# A nanobody against a Flavobacteriales coiled coil domain-containing protein

The target, a coiled coil domain-containing protein from Flavobacteriales, or possibly one domain of it: MDTNELKQKFQEQIENTKKELEILKGKAEELSGDAKAELEEKSKLLEEKLEEAEGKWDEIKDLAEDKLDDLKSDLSEFWDSAKSKLDDLF

The starting nanobody (VHH): QVQLQESGGGLVQPGGSLRLSCAASGSLASALLPGWYRQPPGKQREWVATIVGRKTILYADSVKGRFAISRDNAKNTVYLQMNDLKPEDTAVYYCNARTVDGESWGQGTQVTVSS

Predicted starting complex, target first:
Amino acid sequence: MDTNELKQKFQEQIENTKKELEILKGKAEELSGDAKAELEEKSKLLEEKLEEAEGKWDEIKDLAEDKLDDLKSDLSEFWDSAKSKLDDLF
Amino acid sequence: QVQLQESGGGLVQPGGSLRLSCAASGSLASALLPGWYRQPPGKQREWVATIVGRKTILYADSVKGRFAISRDNAKNTVYLQMNDLKPEDTAVYYCNARTVDGESWGQGTQVTVSS
């Protein structure tokens, strides 16, 4: 995966996750009891992961391609770790 | 948008079981919140069960322990297994799925629990 493709996938995942978080928050409003509490807890954890990803995006979004190439392994590792954590959350 | 069609409803005695199916005409793998709602006679539609993501399952307190939601991605189908049915479970049951692009509802299937 080249660095521009990785960058595009990163941005797309952030935007999709923002939309998913809004949907989950809306669902929680119609729930009560343990189901509401569980969904709110997991939504908060998702929000924290989203903030981490947004921070990483801010670091890379304006970098030149030669600098992105230098970081490619680290970005790929961050991406793989973030996906694994998100998959484990739900 | 995903199109949804429920089946499996019917008349059953208290204590009985039914399995509802919800066939989808699009990929359920992209659905965030596949789930079931029901509308009892003369009441507003109420939430029953939802799958969130890959492995998280949520139930309304009134059905917890009696109902089980599941999905089969190969058949593109969501199920609701209903056990130990009670008269208060009488309702039209609706399948629902939501993606980031929108929400889809089935047309409903009637479940009647009566002796």
């Amino acid at each position: 995966m080249d660095t521009n493709e990785l960058k595009q996938k990163f941005q797309e995942q952030i935007e999709n996750t923002k939309k998913e978080l809004e949907i989950l928050k809306g669902k929680a409003e119609e729930l009560s009891g343990d189901a509401k509490a569980e969904l709110e807890e997991k939504s908060k954890l998702l929000e924290e992961k989203l903030e981490e990803a947004e921070g990483k995006w801010d670091e890379i979004k304006d970098l030149a391609e030669d600098k992105l190439d230098d970081l490619k392994s680290d970005l790929s590792e961050f991406w793989d770790s973030a996906k694994s954590k998100l998959d484990d959350l739900f | 948008q995903v199109q949804l069609q429920e089946s499996g409803g019917g008349l059953v005695q208290p204590g009985g079981s039914l399995r509802l199916s919800c066939a989808a005409s699009g990929s359920l793998a992209s659905a965030l919140l596949p789930g079931w709602y029901r509308q009892p006679p003369g009441k507003q539609r109420e939430w029953v069960a939802t799958i969130v993501g890959r492995k998280t399952i949520l139930y309304a307190d009134s059905v917890k322990g009696r109902f089980a939601i599941s999905r089969d991605n190969a058949k593109n189908t969501v199920y609701l297994q209903m056990n130990d049915l009670k008269p208060e479970d009488t309702a039209v049951y609706y399948c629902n799925a939501r993606t980031v692009d929108g929400e889809s509802w089935g047309q409903g299937t009637q479940v009647t629990v009566s002796s």

The site is mostly helical, spanning target residues from Asn16 to Lys42 and the C-terminal stretch from Leu86 to Phe90. The binder's CDR1 and CDR3 loops sit around target Ile23, its framework meets target Lys27 and Glu30, and CDR2 reaches from target Lys27 to Phe90. Numbering is sequential along each chain, not by an antibody scheme.

Every structure and binding outcome here is computed, and none is measured. Each variant is made from, and compared with, the best design so far, called the reference.

## CDR2 and the target surface beneath it

What does L58M do to the starting design? Predicted binding is weaker. Methionine touches target Ala35, Glu38 and Leu39 just as leucine does, but binder Thr56 loses its hydrogen bond to target Lys42, and binder Arg98 comes near the like-charged target Lys27. Leucine's branched shape may seat the binder better.

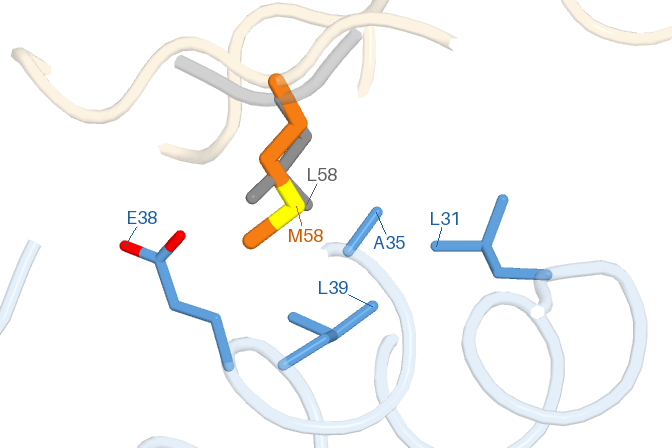
L58M beside target Leu31, Ala35, Glu38 and Leu39, with the old side chain gray, the new one orange and target residues blue. Each close-up shows one of several predicted models, with close polar atoms joined by dashes; a bond that most other predictions lack is treated as absent in the text.

How does K55W/T56I/L58M fare? It is computed to be strongly unfavorable. The original residues contact target Asp88, Phe90, Lys42 and the patch around Leu39. The variant cannot be placed reliably on the target, so there are no new contacts to explain the result.

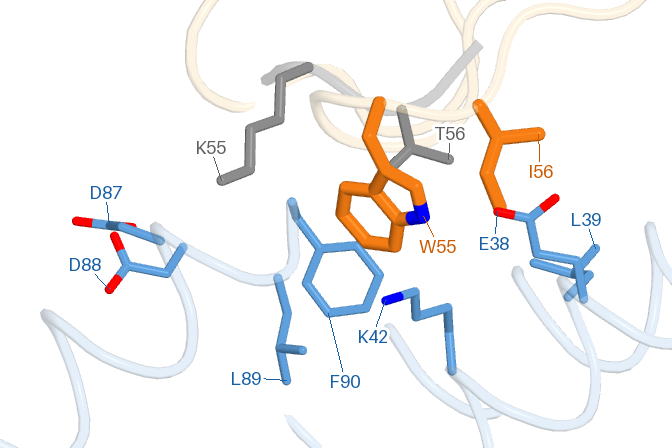
K55W/T56I near target Lys42, Asp88 and Phe90.

What happens with T56V alone? Predicted affinity decreases. Valine resembles threonine in shape and still rests on target Phe90, but has no hydroxyl to bond with target Lys42. That loss is the likely cost, despite a new salt bridge from binder Arg54 to target Asp87.

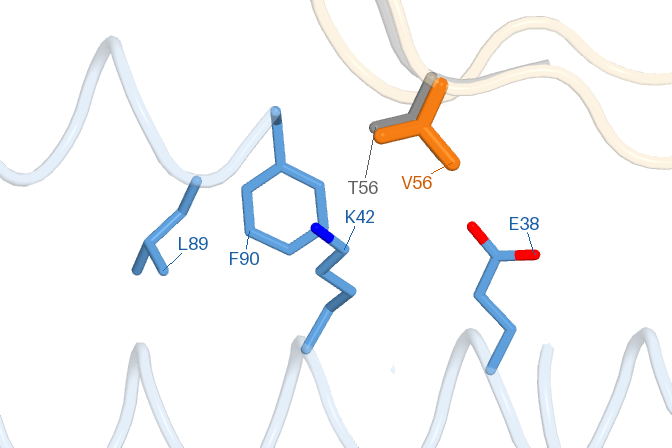
T56V near target Glu38, Lys42 and Phe90.

What is the effect of K55L? Predicted binding is weaker. Binder Lys55 lies against target Asp88 and Phe90 and hydrogen-bonds to the Asp88 backbone. Leucine stays on Phe90 and bonds with it backbone to backbone, but leaves Asp88. This acidic end of the target may prefer a side chain that can donate a hydrogen bond.

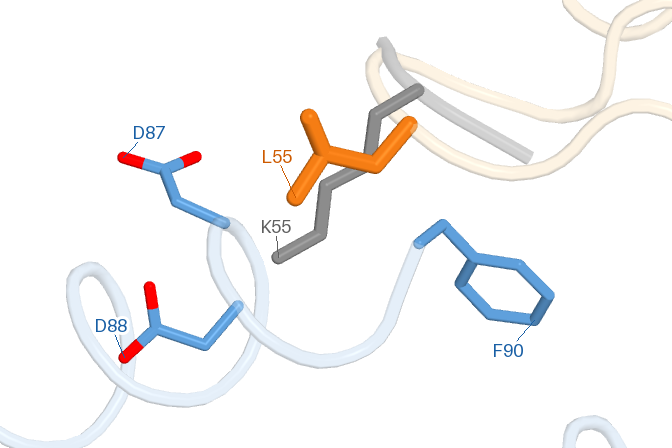
K55L near target Asp87, Asp88 and Phe90.

How does L58P compare with the reference? Predicted affinity decreases sharply. Proline retains target Ala35 but no longer reaches Glu38 or Leu39, and binder Leu32 and Trp47 also lose packing. Its short ring and constrained backbone probably disturb the wider binding surface.

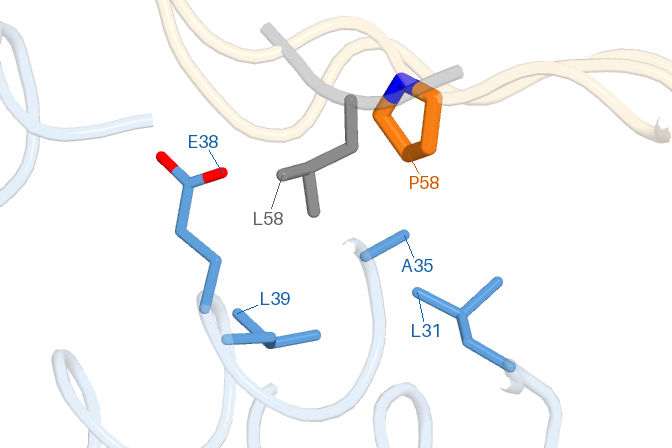
L58P near target Ala35, Glu38 and Leu39.

What follows from G53R? Predicted binding is stronger, and this variant becomes the reference. Glycine only grazes target Phe90, whereas arginine lies against target Leu86 and Phe90 and forms salt bridges with target Glu20 and Asp87. A long aliphatic stem with a positive tip appears well matched to a hydrophobic patch flanked by acids.

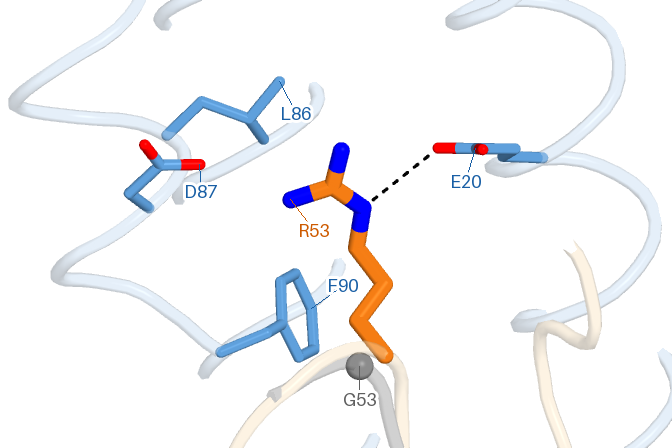
G53R near target Glu20, Leu86, Asp87 and Phe90.

## CDR1, CDR3 and the tip of CDR2

How does L32W/V52L/V100E turn out? It is computed to be unfavorable. Binder Trp32 trades target Leu24 for Lys19, Leu52 loses target Leu39, and Glu100 replaces packing on target Lys19 and Ile23 with a salt bridge to Lys19. Binder Thr56 also loses its bond to target Lys42. The losses seem to outweigh the gains, though no one mutation can be blamed.

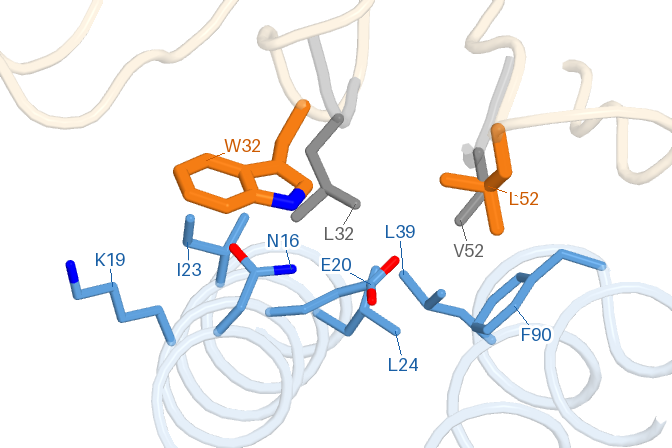
L32W/V52L near target Lys19, Ile23, Leu24, Leu39 and Phe90.

What about V52Y/T56V/R98F? Predicted affinity is about the same, so the reference stays. Binder Tyr52 leaves target Leu39 but reaches Leu24 and Lys42 and hydrogen-bonds to Glu20. Binder Val56 loses the Lys42 bond, and Phe98 touches target Ile23 as arginine does. Since T56V alone is unfavorable in the starting design, the other mutations may be compensating.

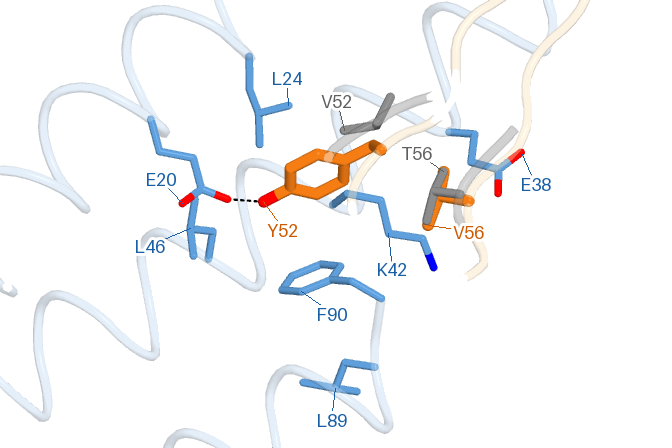
V52Y/T56V near target Glu20, Leu24, Lys42 and Phe90.

What does P34L/K55H/T99S do? Predicted affinity increases, and all three mutations pass into the reference. Binder His55 gives up lysine's contact with target Asp88, stays on Phe90, and adds side-chain hydrogen bonds to the backbone of target Asp87 and Phe90. Before and after, binder position 34 has no stable contact and position 99 only brushes target Ile23. Histidine makes the most visible change, but its contribution is not isolated.

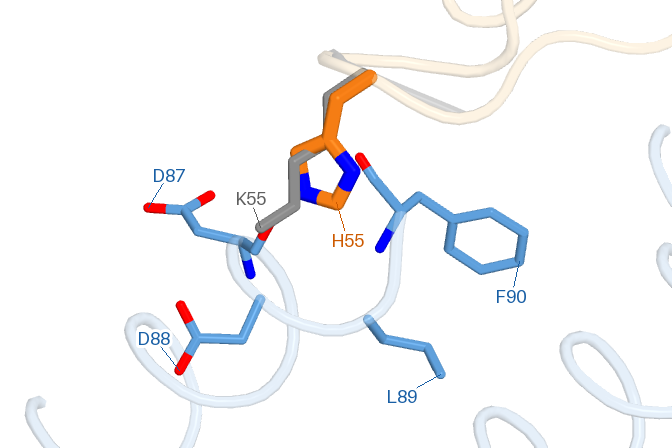
K55H near target Asp87, Asp88 and Phe90.

How does R54K fare? Predicted binding is essentially unchanged, and the reference keeps arginine. Lysine preserves the packing and salt bridge with target Asp87, while a backbone hydrogen bond to target Phe90 disappears at no evident cost.

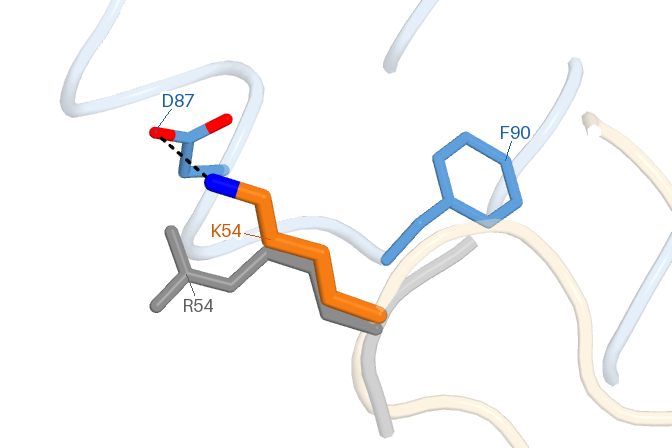
R54K near target Asp87 and Phe90.

What happens with R54E/V100I/D101E? It is computed to be roughly neutral and is not adopted. Binder Glu54 loses the salt bridge to target Asp87, Ile100 keeps valine's contacts with target Asn16, Lys19 and Glu20, and position 101 still makes no stable contact. The side-chain bonds of binder His55 also vanish. The contacts do not explain why these losses are tolerated.

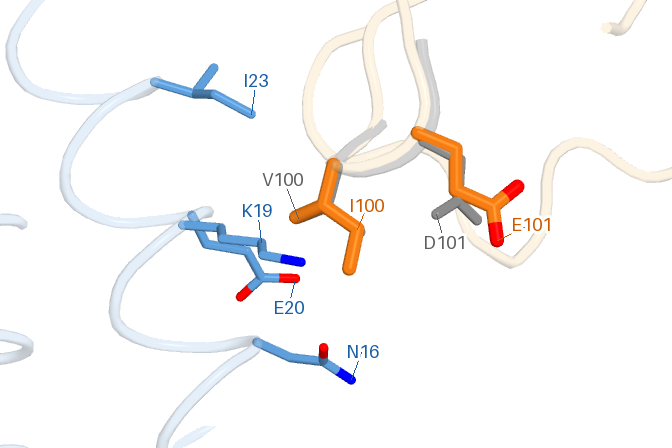
V100I/D101E near target Asn16, Lys19, Glu20 and Ile23.

What is the effect of R53M/T56S/V100T? Predicted binding is weaker. Binder Met53 still covers target Leu86 and Phe90 but cannot form salt bridges with Glu20 and Asp87. Binder Ser56 keeps the bond to target Lys42 and adds bonding to Phe90, while Thr100 loses target Asn16. The missing positive charge is a plausible cause, though it is not tested alone.

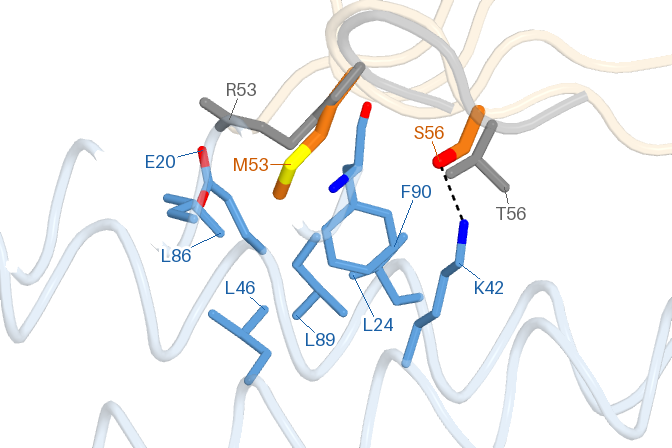
R53M/T56S near target Glu20, Lys42, Leu86 and Phe90.

## The flanks of CDR2 and the neighboring loops

How does T50D/L58D/V100T compare? Predicted affinity decreases greatly. Binder Asp50 turns a hydrogen bond with target Lys27 into a salt bridge, but Asp58 loses target Leu39 and puts a negative charge beside Glu38. Binder Thr100 retains only target Lys19, and Arg53 loses its bridge to target Asp87. Repulsion and reduced packing probably both contribute.

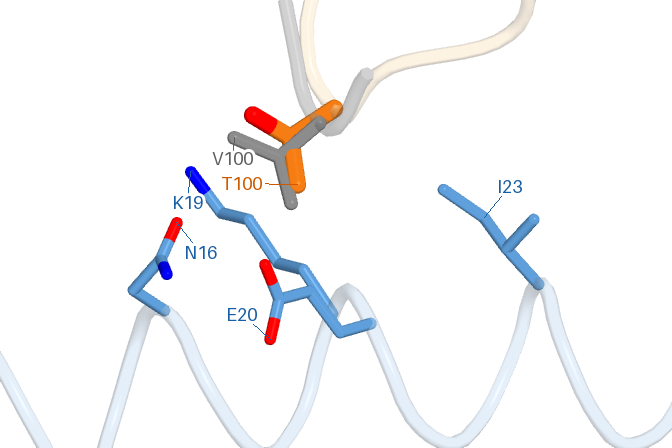
V100T near target Asn16, Lys19, Glu20 and Ile23.

What follows from V52L/I57L/S99I? It is computed to be unfavorable. Binder Leu52 adds target Lys42 to its Phe90 contact, while Leu57 and Ile99 merely skim target Glu38 and Ile23, respectively. Elsewhere, binder Thr50 parts from target Lys27 and binder Leu33 from target Ile23. These indirect losses may outweigh a new salt bridge between binder Asp101 and target Lys19.

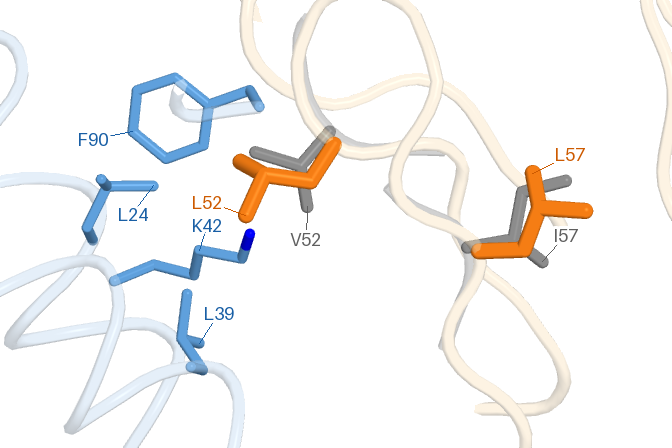
V52L/I57L near target Leu24, Leu39, Lys42 and Phe90.

What does A31I/S99N/V100I do? Predicted affinity holds about level, and the reference stays. Binder position 31 still has no lasting contact, Asn99 grazes target Ile23 as serine does, and Ile100 meets the same target residues as valine. The similar contacts fit the similar outcome.

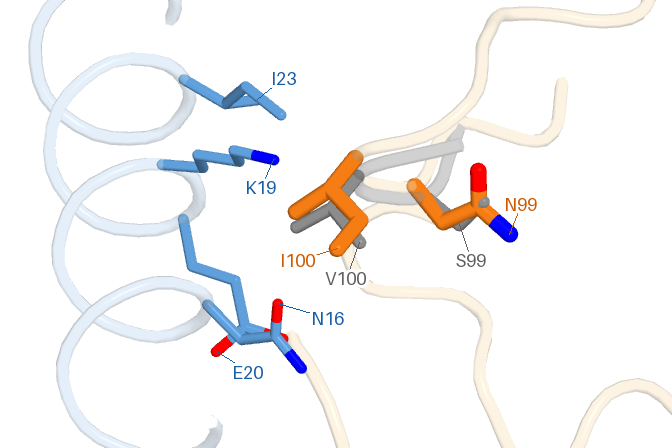
S99N/V100I near target Asn16, Lys19, Glu20 and Ile23.

How does R54K/I57F/R98N turn out? Predicted binding is about the same, and the mutations are not kept. Binder Lys54 preserves the salt bridge to target Asp87, Phe57 scarcely reaches target Glu38, and Asn98 gives up most of arginine's contact with target Ile23. Binder His55 again loses its side-chain bonds, suggesting that they are not essential.

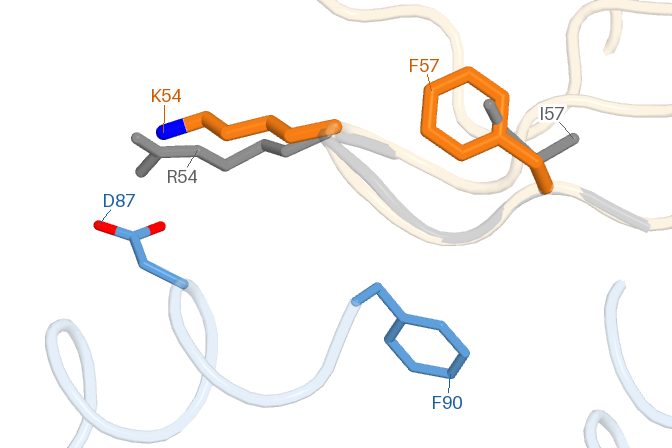
R54K/I57F shown with target Asp87 and Phe90.

What happens with L32F/T50A/R53D? Predicted binding is much weaker. Binder Phe32 loses target Ile23, and Ala50 cannot hydrogen-bond to target Lys27. Binder Asp53 keeps target Phe90 but loses Leu86 and the salt bridges to Glu20 and Asp87. Reversing the charge near those acids is probably costly, although the other mutations may share responsibility.

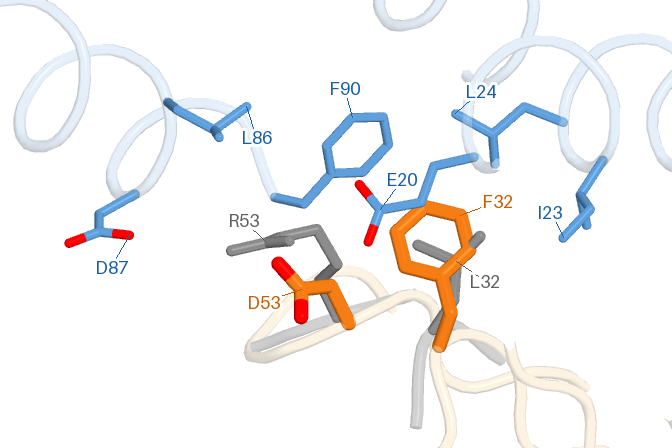
L32F/R53D near target Glu20, Ile23, Leu86, Asp87 and Phe90.

## The whole interface

The best design carries P34L/G53R/K55H/T99S. Its interface is modelled with confidence, and its predicted binding is much stronger than that of the starting nanobody.

Its sequence: QVQLQESGGGLVQPGGSLRLSCAASGSLASALLLGWYRQPPGKQREWVATIVRRHTILYADSVKGRFAISRDNAKNTVYLQMNDLKPEDTAVYYCNARSVDGESWGQGTQVTVSS

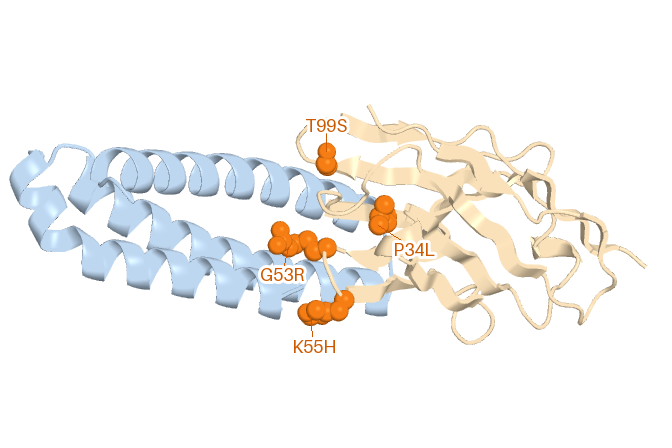
The final complex, with the target pale blue, the binder pale orange and the side chains of P34L/G53R/K55H/T99S as orange spheres.

The predictions favor a CDR2 that combines packing around target Phe90 with polar bonds to nearby charged residues. The clearest preference is for binder Arg53, long and positive, between target Glu20 and Asp87. Single mutations also support a hydroxyl at binder position 56 for target Lys42, leucine at 58 for target Ala35 and Leu39, and a hydrogen-bond donor over leucine at 55, where the best design has histidine.

Around this center, the favored design keeps binder Leu32, Leu33 and Trp47 as hydrophobic cover along the target from Glu20 to Ala35, with binder Tyr37 and Thr50 offering hydroxyls to target Lys27. Binder Val52 rests on target Phe90, and valine or isoleucine at 100 suits the surface near target Lys19. None of these positions is tested alone. Binder positions 31, 54, 98 and 101 appear more tolerant.

The predictions argue against methionine or proline at binder position 58, leucine at 55 and valine on its own at 56. From combined mutations, and so less certainly, they also disfavor aspartate at 58, leucine at 52, threonine at 100, and removing or reversing the positive charge at 53.